Substitutions in a minibinder against a DUF1203 protein

An arginine, with its long, positively charged side chain, sat in a loop at the site bound by our 90-residue minibinder. It belonged to the target, a DUF1203 domain-containing protein from Paremcibacter congregatus. All structures and binding effects here were computed, not measured, and may be mistaken.

The target sequence was: MRRQQMSFIFNALDDREFSHLYGLSDAELAAQGVVTRIADSPSFPCRVTLEGARIGERVLLLNHTHLDVNSPYRASYAIYVRDGAKTRRLAPGELPDYLQNAQIALRAFDRKALLVAYQLTPGSDAHDYLDEMLAQPEVAHVDVHFAGPGCYFGRVTRCP

The binder began as: MSEEELAELLTEVALELSKNAKNKEEYKKARREFADFVFENFGVDEDDDALARDAFESLFDFILDYKLGKVSKEEFEKVFSNVFNYYFSV

Predicted structure:
Amino acid sequence: MRRQQMSFIFNALDDREFSHLYGLSDAELAAQGVVTRIADSPSFPCRVTLEGARIGERVLLLNHTHLDVNSPYRASYAIYVRDGAKTRRLAPGELPDYLQNAQIALRAFDRKALLVAYQLTPGSDAHDYLDEMLAQPEVAHVDVHFAGPGCYFGRVTRCP
Amino acid sequence: MSEEELAELLTEVALELSKNAKNKEEYKKARREFADFVFENFGVDEDDDALARDAFESLFDFILDYKLGKVSKEEFEKVFSNVFNYYFSV
């Protein structure tokens, strides 16, 4: 009988980081380096809802520092956020459906934000890799990026 | 079929499917049926694109927003053209 199975939480970004941008005009957003787009394909994944934007929906393209620490791996990248998005909360062990057919990079970091493991995988295989990485006590979190364009999508932590 | 002809057809289908929806459940059914119509009639294989159903259901909503005056003609034509090129041109 197995007793060692660990759960994880796939964390969306907190909508409170972006809510000051919601509903602003294109000009007000541009003054802050934020570009607006109207979604016209599935290629507008929101990091707050963990879903693609709907056709015709206004999305914000903005620079986000996903690893904001004093580490050589400090990093930021352009991300989409749906205008008005509310944080999606996923259940333990749940992965967003958006990733299922995506090619992704899993990047495991220790508590000093140094890279200690990585894996390229289709999202459909990611659950087992995440279990293995997060079973290692030195791993503090695993960041998920799209393998092709390289942008940050979400962060996986052990379930408390 | 031209982009304009497809836009006219899909608008007519969206309006027909939605015209008698009286509540959220009937609206969701119409939206699902719209996506089914696209899969059945235009050679888009749902199994080849896991995101296609959500895209076509949101296209239904977008078309109806346009007909309700919430979307300008210029914006509708631009967005629809990009959807057409993504799913229907090759």

On the binder's third helix, D61 formed a salt bridge with that arginine, target R54. Binder S58 lay against target R54 and I55 and hydrogen-bonded to the I55 backbone. The fourth helix ran along target I38, D40, S41 and P42. Each mutant was built from, and compared with, the best design so far, which I will call the reference. Substitutions always refer to the binder.

The S58→G/F62→M change was predicted to hurt binding badly. Originally, binder S58 had supplied its hydrogen bond while F62 covered target I55 and G56. The mutant could not be placed reliably, so there were no new contacts to inspect. Glycine lacks a hydroxyl and tends to loosen helices, but either substitution could have contributed.

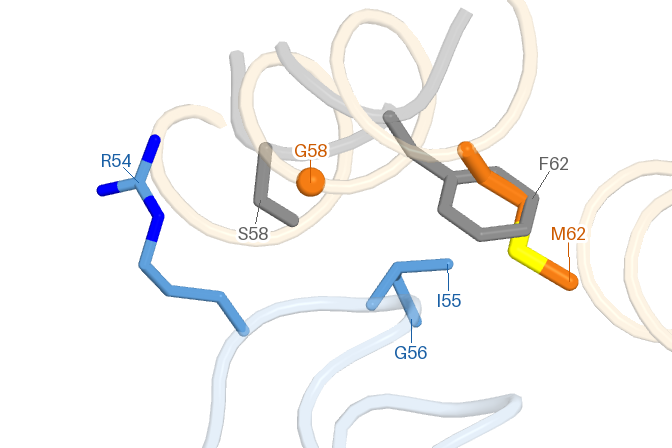
S58→G/F62→M near target R54, I55 and G56, with old side chains gray, new ones orange and target residues blue. Dashes in these pictures mark polar contacts in a single prediction; the text follows the consensus of the predictions, so the two can differ.

Once L51→Q/N82→G was in the sequence, predicted affinity was higher. Binder Q51 rested against target P42 and Y98, as the leucine had. G82 gave up the asparagine's hydrogen bond to target D40, but binder V83 gained a backbone-to-backbone bond with that residue. Perhaps removing a side chain let the main chains approach. Both substitutions went into the new reference.

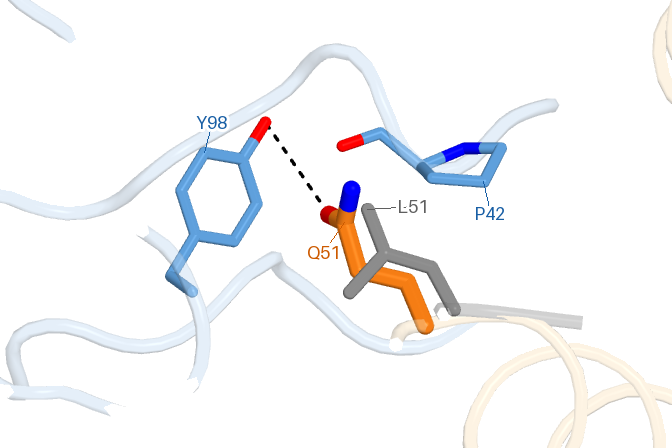
L51→Q beside target P42 and Y98.

The mutant F62→Y/E75→D roughly matched the reference in the predictions. Tyrosine kept the contact with target G56 but not I55, and the shorter aspartate lost the glutamate's faint contacts with target I38 and G56. These losses apparently cost little, and the reference stayed as it was.

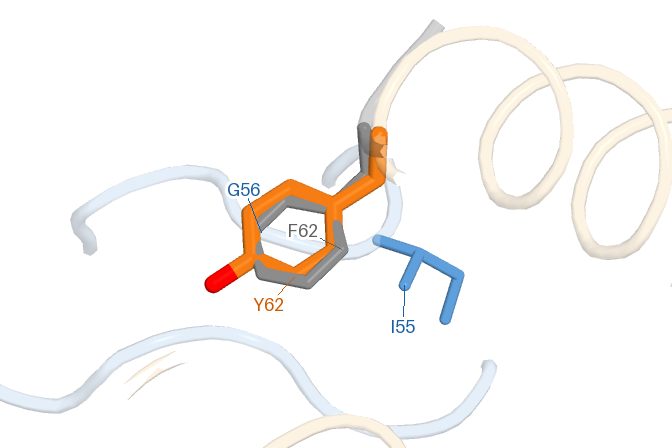
F62→Y beside target I55 and G56.

Due to R31→Q/D65→N, the modelled interaction was reinforced. Binder R31, on the second helix, had held a positive charge near target R54, whereas neutral glutamine only brushed it. Position 65 made no lasting contact before or after. Relief of repulsion seemed the likeliest explanation, though the substitutions were not separated. This mutant became the reference.

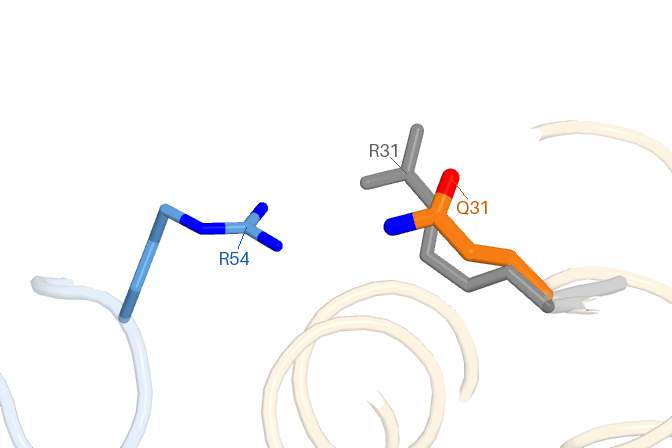
R31→Q near target R54.

The D61→R/E75→D change hurt predicted binding severely. The salt bridge to target R54 gave way to two neighbouring positive charges. Binder D54 paired with that arginine instead, and D75 met target I38, but binder S58 lost its hydrogen bond, as did the backbone of binder A50, previously bonded to target N101. Since E75→D had appeared in a neutral mutant, the charge reversal was the probable cause.

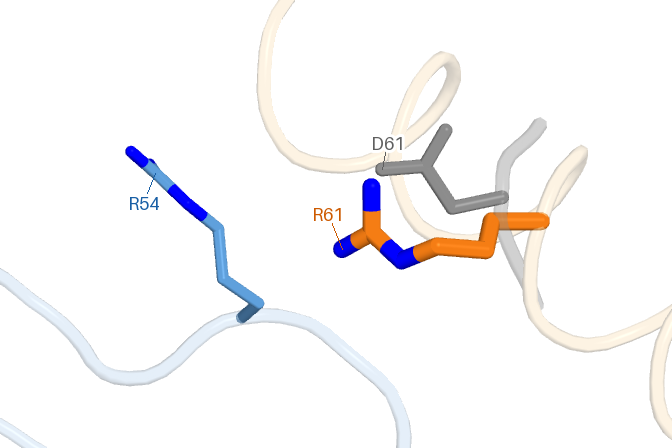
D61→R near target R54.

With Q31→D/K78→D in the sequence, expected affinity was about unchanged. The old side chains had only grazed target R54 and D40, respectively, and neither aspartate found a steady partner, although binder F62 settled against target I55. Extra negative charge at these margins seemed to offer nothing, and the pair was not kept.

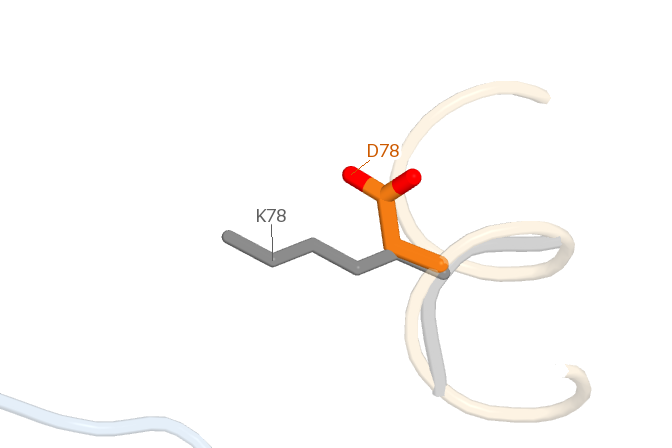
K78→D, with no target residue close enough to be drawn.

The mutant A55→H/K78→R fell far short of the reference in the predictions. Replacing a small alanine on the third helix, histidine pressed against target P42 and I55 and bonded to the backbone of target A53, while R78 made no stable contact. Meanwhile, binder A50 lost its bond to target N101, and binder S58 its packing against target I55. The bulkier ring may have won its contacts by displacing others.

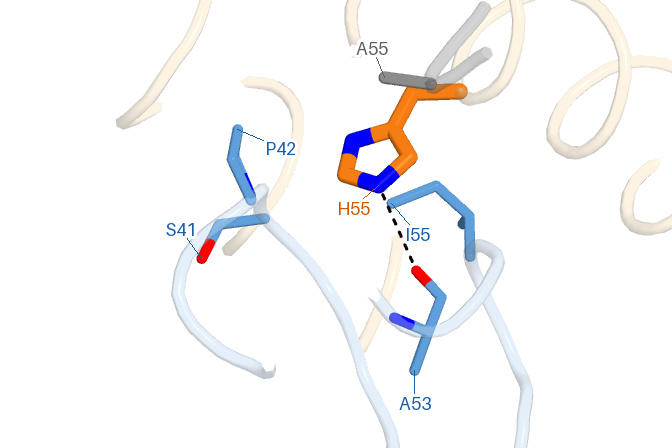
A55→H among target S41, P42, A53 and I55.

Due to G82→L/Y86→Q, the computed interaction was undermined. Leucine leaned on target D40, but glutamine did not replace the tyrosine's broad contact with target S41 and P42. Binder Q51 traded packing against target Y98 for hydrogen bonds to it and target S43, and binder A50 lost its backbone bond. The new polar contacts apparently could not make up for the losses, which included a ring against proline.

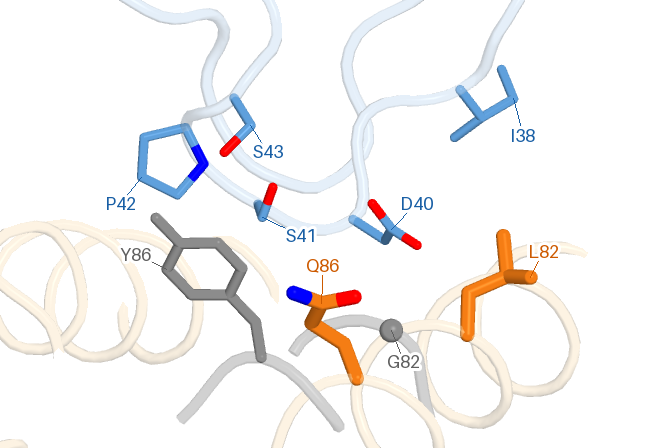
G82→L/Y86→Q alongside target I38, D40, S41, P42 and S43.

The Q31→F/Y86→M change was predicted to hurt binding greatly. It put a large hydrophobic group where glutamine had skimmed target R54, and removed the ring covering target S41 and P42. No dependable arrangement of the complex emerged. A preference for an aromatic at binder position 86 would fit, but F31 might also have mattered.

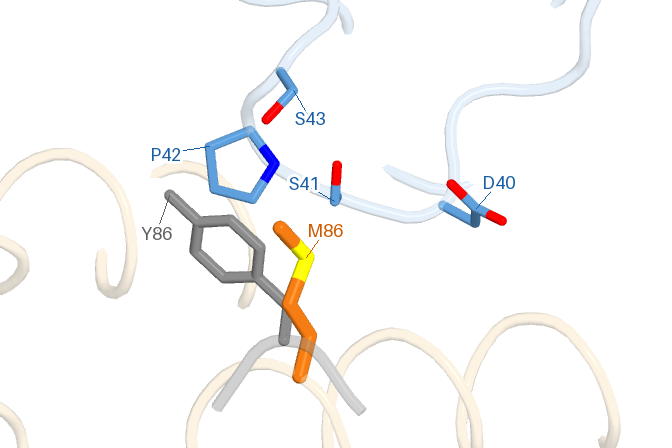
Y86→M, laid onto the earlier design's pose, near target D40, S41, P42 and S43.

Once E57→D/S58→M was in place, predicted affinity was much lower. Binder E57 had scarcely reached target R54, whereas S58 sat directly against the target loop. Here too the binder's placement was uncertain. Methionine is longer than serine and cannot donate its side-chain hydrogen bond, so it plausibly suited that close approach poorly.

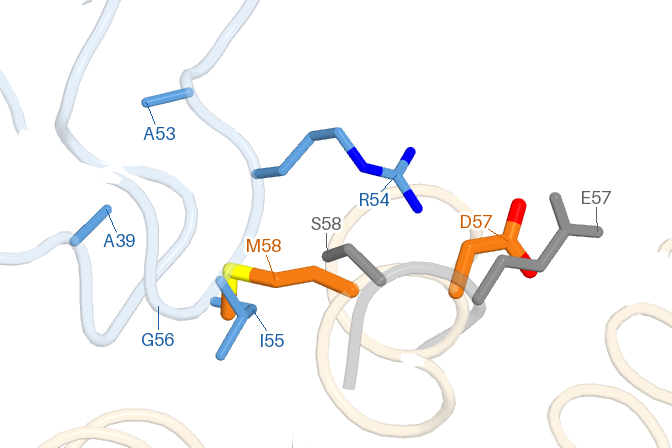
E57→D/S58→M, laid onto the earlier design's pose, near target A53, R54, I55 and G56.

The mutant D49→L/A50→G underperformed the reference in the predictions. Both positions lay in the binder loop before the third helix. Leucine, like the aspartate, hardly met target N101, while glycine lost the alanine's backbone bond to it. Binder V83 gained packing against target D40, but a more flexible loop may have cost more.

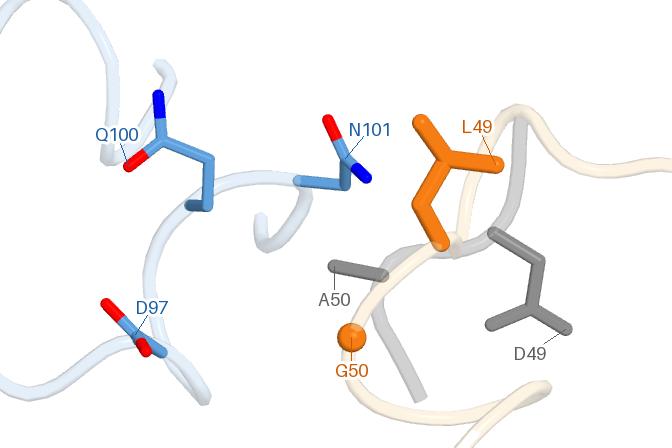
D49→L/A50→G near target D97, Q100 and N101.

Through E75→L/V83→N, the modelled interaction was weakened. Leucine gained contact with target I38, but asparagine kept neither the valine's backbone bond to target D40 nor its packing against target I55. Binder L59 and F62 closed onto that isoleucine as S58 drew off it, and binder A50 lost its bond. A polar side chain probably fitted poorly beside the target's isoleucine.

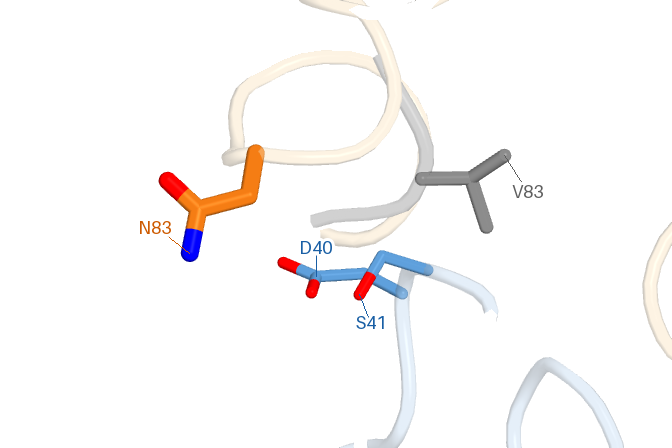
V83→N near target D40 and S41, with the old binder laid onto the new pose.

The D61→N/Y86→F change hurt predicted binding sharply. Phenylalanine preserved the contacts with target S41 and P42, but neutral asparagine lost the salt bridge to target R54. Binder D54 again took over that pairing, and binder A50 again let go of target N101. Together with the earlier reversal, this suggested a need for negative charge specifically at position 61.

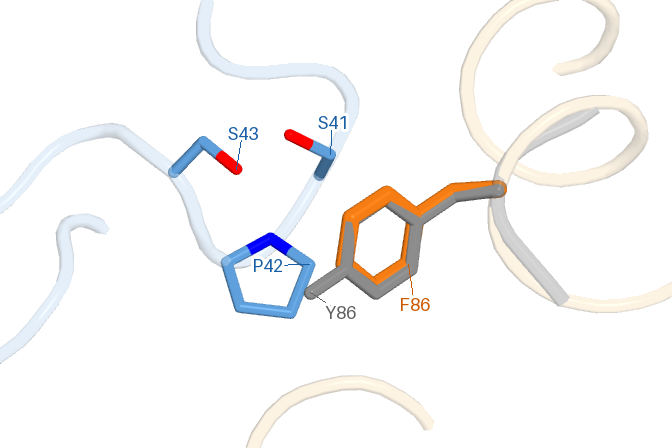
Y86→F beside target S41, P42 and S43.

Once D48→R/L59→E was in the sequence, expected affinity was lower. Before and after, position 48 only brushed target N101, and position 59 only brushed target I55. The contacts did not explain the decline, although a charge beside a hydrophobic side chain can be costly.

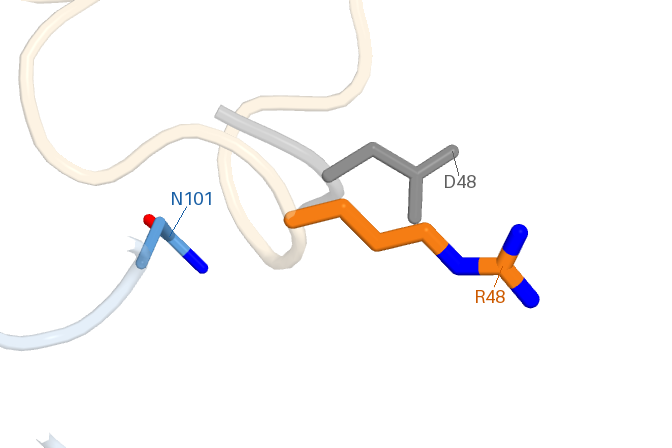
D48→R near target N101.

The mutant D48→W/D49→T was predicted to trail the reference by a wide margin. Tryptophan made no more of target N101 than aspartate had, and threonine had no steady partner. Binder A50 lost its bond, and binder Q51 left target P42 and Y98. Despite added packing around target I55 and D40, the altered loop seemed to unseat this end of the interface.

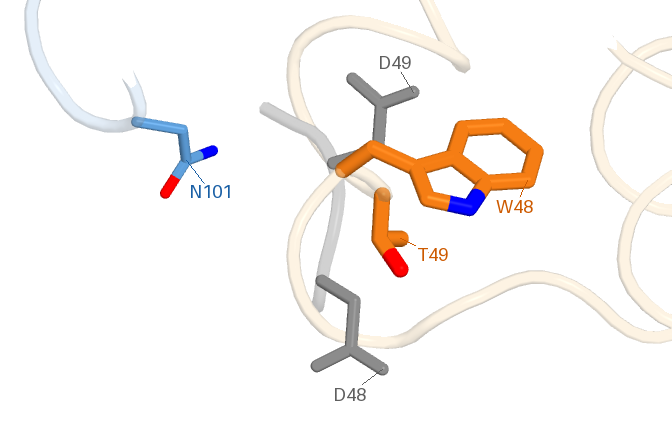
D48→W/D49→T near target N101.

Due to Q31→R/A55→Y, the computed interaction suffered. Arginine restored the positive charge near target R54. Tyrosine, like histidine earlier, pressed on target P42 and I55, and although other packing appeared, binder A50, Q51 and S58 each lost a contact. Repulsion, crowding or both could have been responsible.

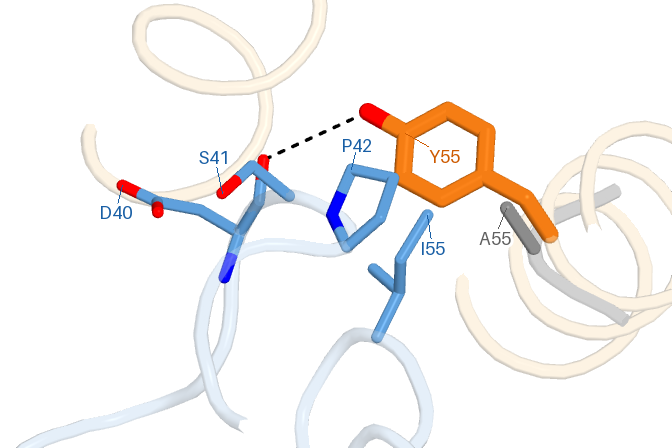
A55→Y among target D40, S41, P42 and I55.

The D54→Y/Y87→F change helped predicted binding. Binder D54 had no steady contact in the reference, but tyrosine lay against target R54 and hydrogen-bonded to the backbone of target G52. F87 still covered target P42, and binder F62 regained target I55. Aromatic rings pair well with arginine, making Y54 the likelier contributor, though it was not tested alone. Both substitutions entered the reference.

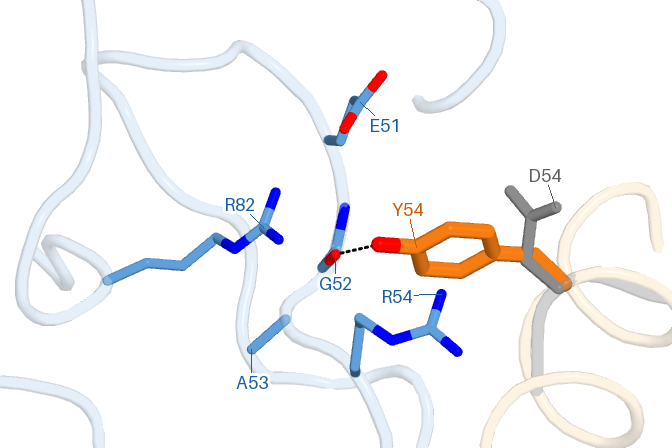
D54→Y among target E51, G52, A53, R54 and R82.

With D48→N/S58→G in the sequence, predicted affinity dropped. Asparagine grazed target N101 just as aspartate had. Glycine, however, lost the serine's packing against target R54 and its bond to the target I55 backbone. As in the earlier mutants at position 58, the missing serine offered the simplest explanation.

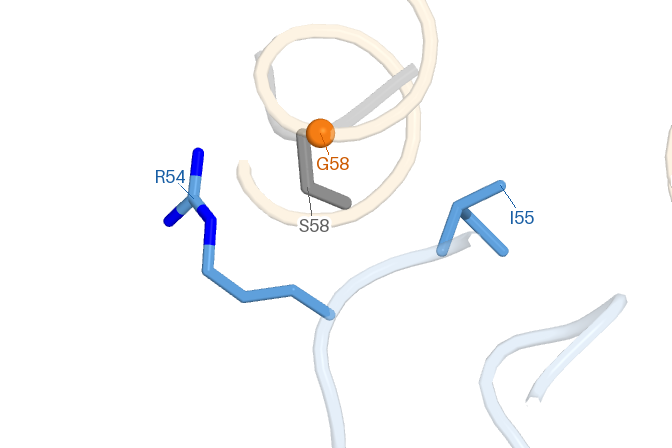
S58→G beside target R54 and I55.

The best design overall carried R31→Q/L51→Q/D54→Y/D65→N/N82→G/Y87→F. It was predicted to bind far better than the starting design, with a confidently modelled interface.

Its sequence was: MSEEELAELLTEVALELSKNAKNKEEYKKAQREFADFVFENFGVDEDDDAQARYAFESLFDFILNYKLGKVSKEEFEKVFSGVFNYFFSV

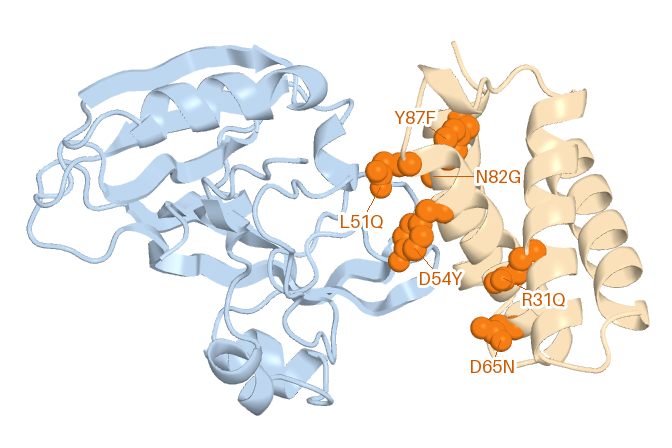
The final complex, with the target pale blue, the binder pale orange and side chains that differ from the start as orange spheres.

So what did this target want? Around target R54, the predictions favored an acid at binder position 61, a tyrosine at 54 and a small hydrogen-bonding serine at 58, with an aromatic at 62 covering the same target loop. On the fourth helix, they favored valines at 79 and 83 against target I38, D40 and I55, glycine at 82, and aromatic rings at 86 and 87 over target P42. Binder Q51 against target P42 and Y98, and the backbone bond from binder A50 to target N101, completed the interface.

The predictions disfavored positive charge at binder positions 31 and 61, bulk at 55, polar residues at 59 and 83, and disturbance of the loop from 48 to 50. Because substitutions came in pairs, each of these preferences remained an inference. Across the mutants, new contacts tended to be favored when the existing salt bridge and bonds involving the backbone survived alongside them.